Shaping a minibinder against a bacterial prolyl isomerase

The site on the peptidyl-prolyl cis-trans isomerase of Burkholderia multivorans poses a mixed chemical problem. It is an aromatic hollow bordered by glycine-rich loops and charged side chains, so a binder has to cover greasy surface while accommodating polar groups that would otherwise face water.

The target sequence is: MSVITTASGLKYEDLTEGTGAEAQAGQTVSVHYTGWLTDGQKFDSSKDRNDPFAFVLGGGMVIKGWDEGVQGMKVGGVRRLTIPPQLGYGVRGAGGVIPPNATLVFEVELLAV

The starting minibinder, 63 residues long, is: SRERIERIEATFNENPLILNAKYARAREYWKRYLRAVERGDREEKDRVLAELGDDMGDELEAV

A model of the two together, with the target as the first chain:
Amino acid sequence: MSVITTASGLKYEDLTEGTGAEAQAGQTVSVHYTGWLTDGQKFDSSKDRNDPFAFVLGGGMVIKGWDEGVQGMKVGGVRRLTIPPQLGYGVRGAGGVIPPNATLVFEVELLAV
Amino acid sequence: SRERIERIEATFNENPLILNAKYARAREYWKRYLRAVERGDREEKDRVLAELGDDMGDELEAV
Repeated sequence: MSVITTASGLKYEDLTEGTGAEAQAGQTVSVHYTGWLTDGQKFDSSKDRNDPFAFVLGGGMVIKGWDEGVQGMKVGGVRRLTIPPQLGYGVRGAGGVIPPNATLVFEVELLAV
Repeated sequence: SRERIERIEATFNENPLILNAKYARAREYWKRYLRAVERGDREEKDRVLAELGDDMGDELEAV
């Protein structure tokens, strides 16, 4: 288990390696996730709502760190993403929930492709 | 108008996790929007976005 830093500055670590189909750009994927600020504050979890989140991977429908970081996960896997602000919500932040220049930590479980 | 729909879509795509976290209605609009995107159904996509803008305009501006 090791943390990978990509050329974009995204960090990821596979906490559980999946055994199923691999997520590729262009596919609709379904995940459970939990997101935190770096001070440990949880700002969201789809598990708390029991409501998986789906999106078209690589489609620009989510922050850049997700479009990069979810690619290559296999169904059943859990990946931790540490997302610098330029791959997240940048200098603006988001809706009073994400402050400006925030680094985000997500744990993403790939449920289906 | 086309410009309004485009602005709504840009806001929605920039902030779906935040809007989904704050508003159950946004989660339902997102599911409809995603189905339209998957099918390539541009008319349904625009309809969903127009409804979103009519229903949650203030919330969209707040993000």

All structures and binding outcomes here come from computation, and none has been measured.

At the outset, the binder's first helix places Leu17 among the target's Tyr33, Phe53, Trp66 and Phe106, with Ile18 alongside. The second helix lays Trp30 and Leu34 across the target's Phe53 to Phe55 strand and nearby Met61. Each trial modifies the current lead, meaning the best design so far.

The first trial combines P16Y, I18W and A21H, and versus the starting design it is predicted to bind worse. All three lie in the first helix. The new Tyr16 adds the target's Val62 to an existing contact with Phe53, and His21 trades packing against the target's Asp44 for a hydrogen bond to the Phe43 backbone. Binder Trp18, however, loses the target's Tyr89, Val97 and Ile98, resting only on Ala94 and Gly95. A poorly fitting indole may be the cause, though the replacements cannot be separated.

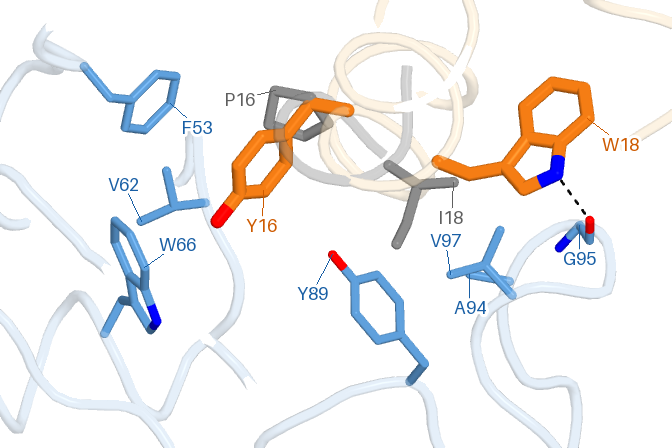
I18W and P16Y near the target's Phe53, Val62, Tyr89 and Ala94, with old side chains gray, new ones orange and target residues blue. The close-ups each come from a single predicted structure, whose polar contacts are dashed; some don't hold up in repeat predictions, and the text doesn't count them.

According to the prediction, the next variant, with N13L, K22L and L34M, binds about as well as the starting design, which stays in place. Binder Leu13 still meets the target's Met61. Leu22 exchanges a hydrogen bond to the target's Gly95 backbone for packing against Val97, and Met34 keeps most of leucine's neighbors but loses the target's Thr28. Small gains and losses may cancel.

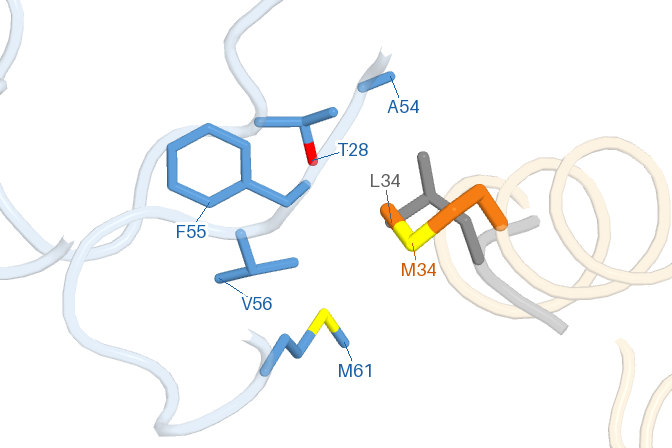
L34M beside the target's Thr28, Ala54, Phe55 and Met61.

The R27L and A62F variant loses a great deal of predicted affinity. In the second helix, Arg27 had lain against the target's Arg49, despite their like charges, and formed a salt bridge with Asp51. Ala62, in the third helix, had only grazed the target's Gly95. The variant cannot be placed reliably, so the missing salt bridge is only a plausible cause.

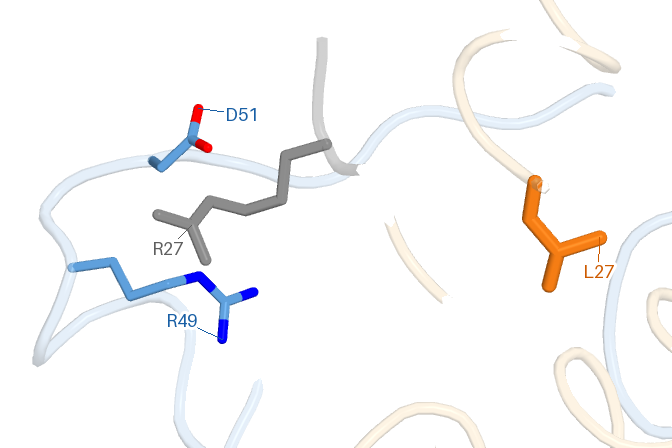
R27L superimposed on the earlier pose, with the target's Arg49 and Asp51.

Following N13W, computed affinity decreases relative to the starting design. The first-helix tryptophan keeps asparagine's contact with the target's Met61 and adds packing and a backbone hydrogen bond at Gly60. Elsewhere, binder Leu17 loses the target's Phe106, and binder Tyr33 loses Met61. The large ring may win its local contacts by disturbing how the rest sits.

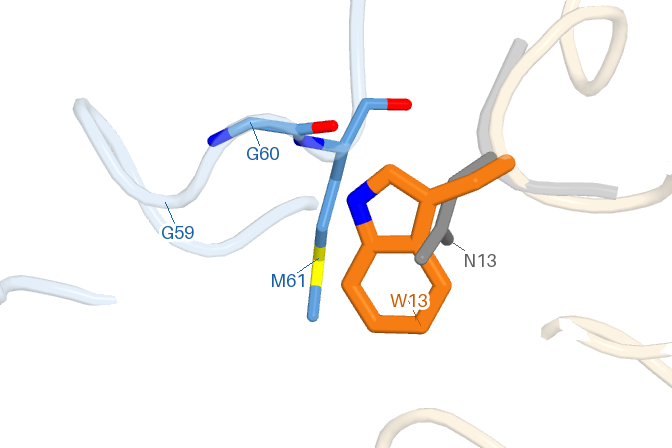
N13W next to the target's Gly59, Gly60 and Met61.

The N20V, A21G and V63M variant, modelled with the target, appears to be a stronger binder and becomes the current lead. In the first helix, Val20 packs against the target's Phe53, which asparagine had only brushed, while Gly21 largely gives up the target's Asp44. The binder's terminal Met63 stays on the target's Gly95, and Lys22 gains contact with the target's Val97. Putting a nonpolar side chain against an aromatic ring is an attractive explanation, but the three replacements share the credit.

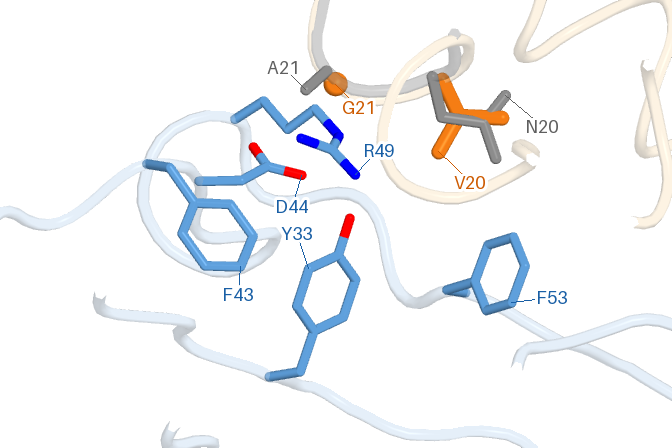
N20V and A21G with the target's Asp44, Arg49 and Phe53.

Versus the current lead, L34Y is predicted to bind far worse. This second-helix leucine had touched the target's Ala54, Phe55 and Met61. Tyrosine keeps the first two and reaches the target's Thr28 and Val56, but leaves Met61. That suggests a flexible aliphatic side chain fits between strand and loop better than a rigid ring does.

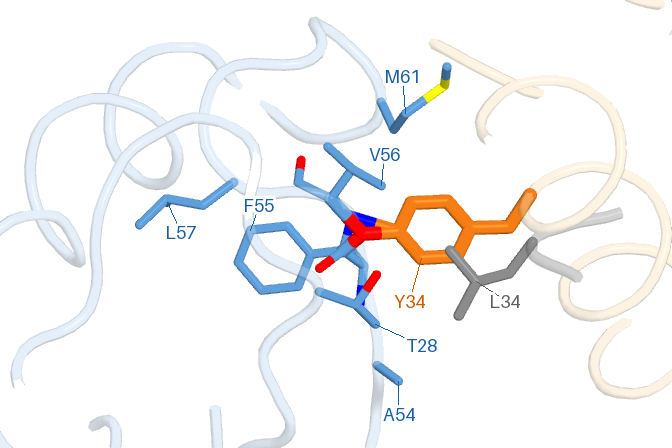
L34Y among the target's Thr28, Ala54, Phe55, Val56 and Met61.

The prediction has the V20W, K22E and E38I variant binding far worse than the current lead, with no dependable placement. Binder Val20 had rested on the target's Phe53, Lys22 had hydrogen-bonded to the target's Gly95 backbone, and Glu38 to the target's Thr28. Crowding by tryptophan and the removal of either polar contact could each contribute.

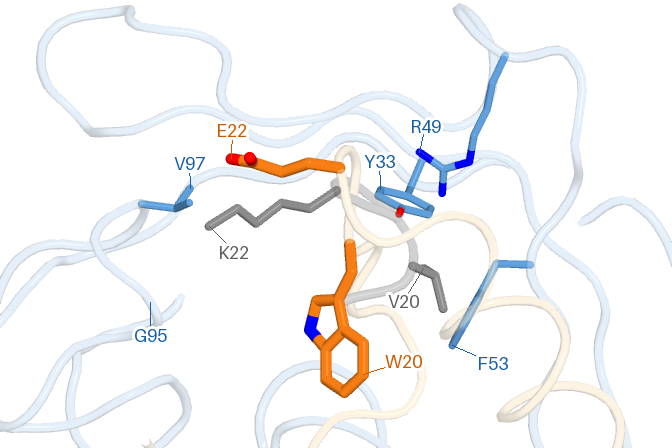
V20W and K22E overlaid on the earlier pose, near the target's Phe53, Gly95 and Val97.

The N15Y variant gains a great deal of predicted affinity and is carried forward. In the first helix, asparagine had scarcely reached the target's Tyr89 and Ala94. Tyrosine packs against both and hydrogen-bonds to the target's Arg92, while binder Met63 gains a backbone-to-backbone hydrogen bond with the target's Gly95. A ring tipped with a hydroxyl seems well suited to this edge, where nonpolar surface adjoins a charged group.

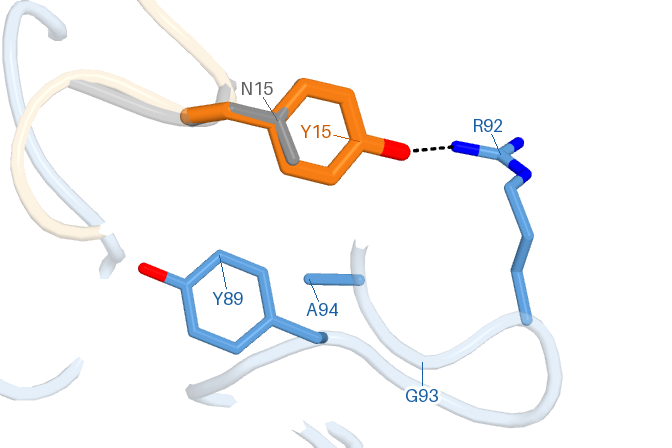
N15Y with the target's Tyr89, Arg92, Gly93 and Ala94.

Following W30L and L34W, computed affinity falls sharply from that of the current lead. Binder Trp30 had covered the target's Phe53 and Met61 and hydrogen-bonded to the Ala54 backbone, with binder Leu34 packed one helical turn away. Leucine's side chain cannot make that bond, and the relocated indole may not fit. The swap leaves the binding geometry uncertain, so both explanations are inferences.

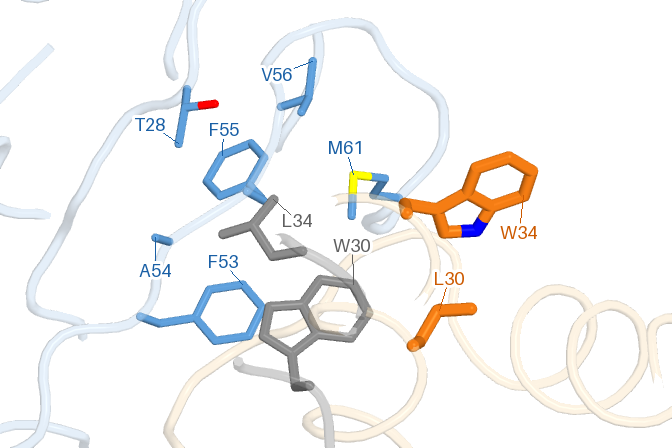
W30L and L34W set on the earlier pose, beside the target's Phe53, Ala54, Phe55 and Met61.

The R25S variant, modelled with the target, appears to be a far weaker binder and finds no convincing orientation. Arg25, in the binder's second helix, had no consistent target contact, so the contacts do not explain this result. An effect on the binder's own fold is possible.

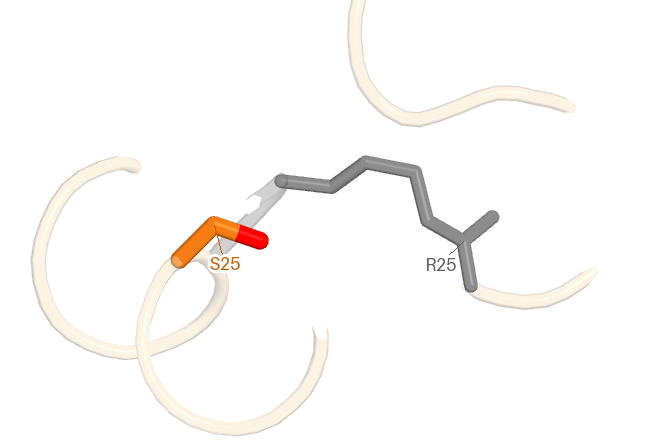
R25S superimposed on the earlier pose, with no target residue close enough to draw.

Versus the current lead, E14Q is predicted to bind far worse. Glu14, in the first helix, had formed a salt bridge with the target's Arg92. Glutamine is similar in size but neutral, which suggests that the charge matters in this design, although the variant's own contacts cannot be assigned.

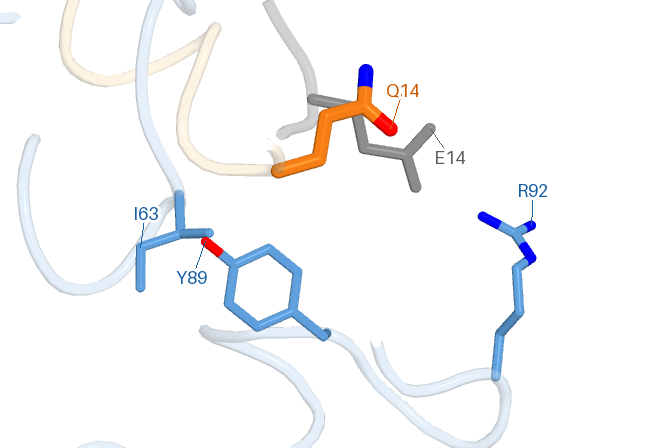
E14Q overlaid on the earlier pose, with the target's Ile63, Tyr89 and Arg92.

According to the prediction, the S1N and P16S variant binds better, and it becomes the current lead. Binder residue 1 makes no steady target contact in either form. Pro16 had packed against the target's Phe53 and Val62, whereas serine hydrogen-bonds to the Met61 backbone, and binder Leu17 now also reaches the target's Ile63. Removing proline may let the first helix settle more closely, though a contribution from S1N is not excluded.

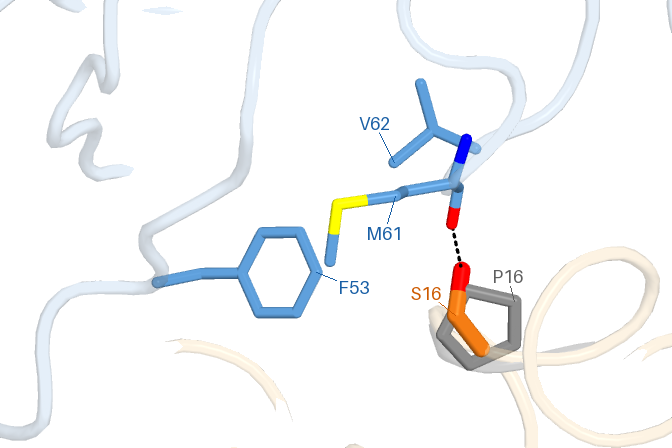
P16S beside the target's Phe53, Met61 and Val62.

The M63L variant roughly keeps its predicted affinity and is not adopted. At the binder's terminus, leucine retains the backbone hydrogen bond to the target's Gly95 but loses methionine's packing there, while binder Ile18 picks up the target's Ala94. The choice between these two side chains seems to matter little.

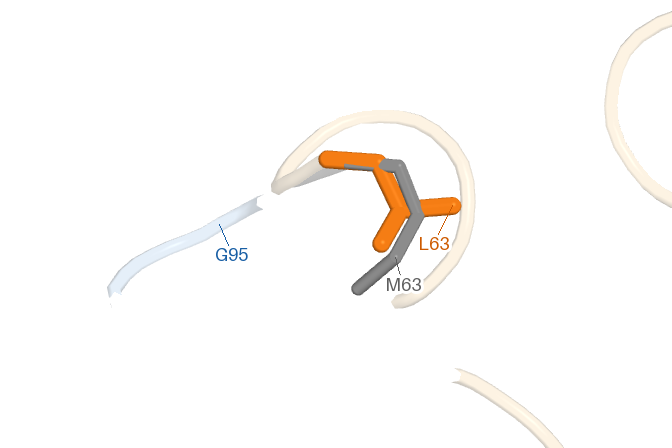
M63L next to the target's Gly95.

Following E14P and I18V, computed affinity decreases. In the current lead, binder Glu14 no longer has its salt bridge and only skims the target's Ile63 and Tyr89, and proline also makes only glancing contacts. The shorter Val18 gains the target's Ala94 but loses Ile98, and binder Leu17 loses the target's Ile63. Either reduced packing or proline's strain on the helix could be responsible.

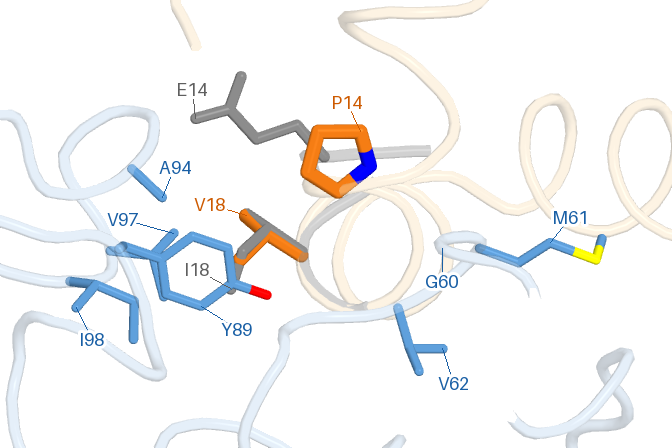
E14P and I18V near the target's Met61, Tyr89, Ala94, Val97 and Ile98.

The K31R variant, modelled with the target, seems little different as a binder, so lysine stays. Both residues form a salt bridge from the second helix to the target's Asp51, and either positive group apparently serves.

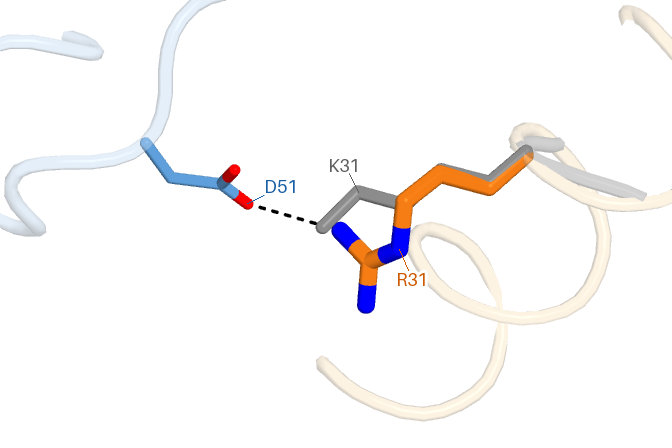
K31R with the target's Asp51.

Versus the current lead, R27L with A62K is predicted to bind far worse, and no trustworthy complex emerges. Leucine again removes the arginine that lay against the target's Arg49 and paired with Asp51, while lysine replaces an alanine that hardly met the target's Gly95. R27L is common to two large losses and is the likelier cause, but both variants also enlarge binder residue 62.

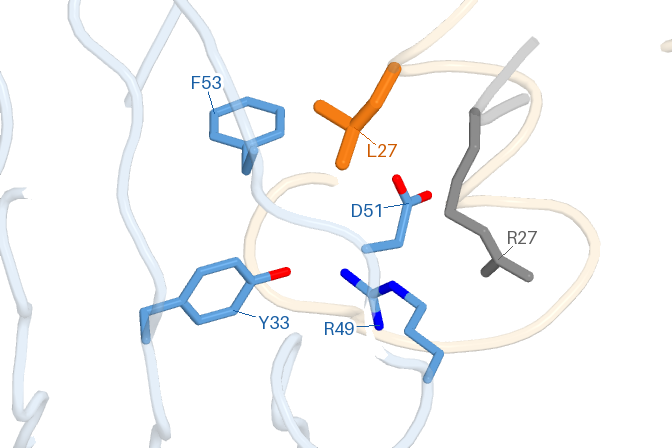
R27L set on the earlier pose, near the target's Tyr33, Arg49, Asp51 and Phe53.

The best design overall carries S1N, N15Y, P16S, N20V, A21G and V63M. It is predicted to bind far better than the starting design, with a confidently modelled interface.

Its sequence is: NRERIERIEATFNEYSLILVGKYARAREYWKRYLRAVERGDREEKDRVLAELGDDMGDELEAM

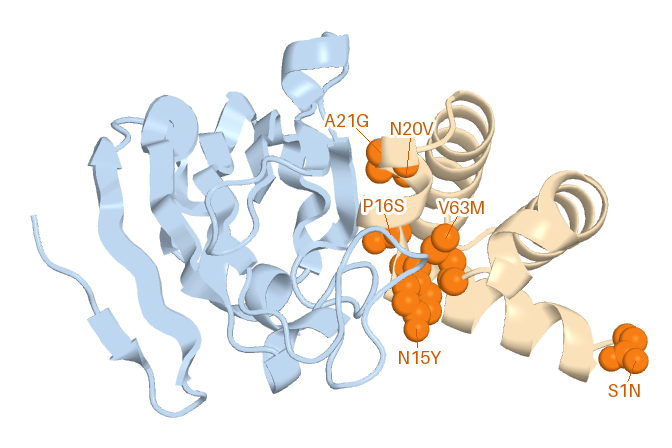
The whole final complex, with the target pale blue, the binder pale orange and side chains that differ from the start as orange spheres.

The predictions favor a binder with an aliphatic center: Leu17 in the aromatic hollow, although it is never varied, and Ile18 against the target's Tyr89, Val97 and Ile98. Binder Trp30 and Leu34 extend that surface over the target's strand and Met61. The clearest single gain comes from tyrosine at binder position 15, which combines packing with a hydrogen bond. A compact nonpolar residue at 20 and a small hydrogen-bonding one at 16 are also favored, each as part of a combined change.

Around the rim, the predictions support keeping binder Arg27 and either lysine or arginine at 31 facing the target's Asp51. They also favor retaining binder Glu14 and Arg25, even though the final contacts account for neither. Large aromatic rings at binder positions 13 and 34 are best avoided, and possibly at 18 and 20 too, where the evidence comes only from combined replacements. On this target, added bulk is favored where it fills a gap and preserves the packing already there.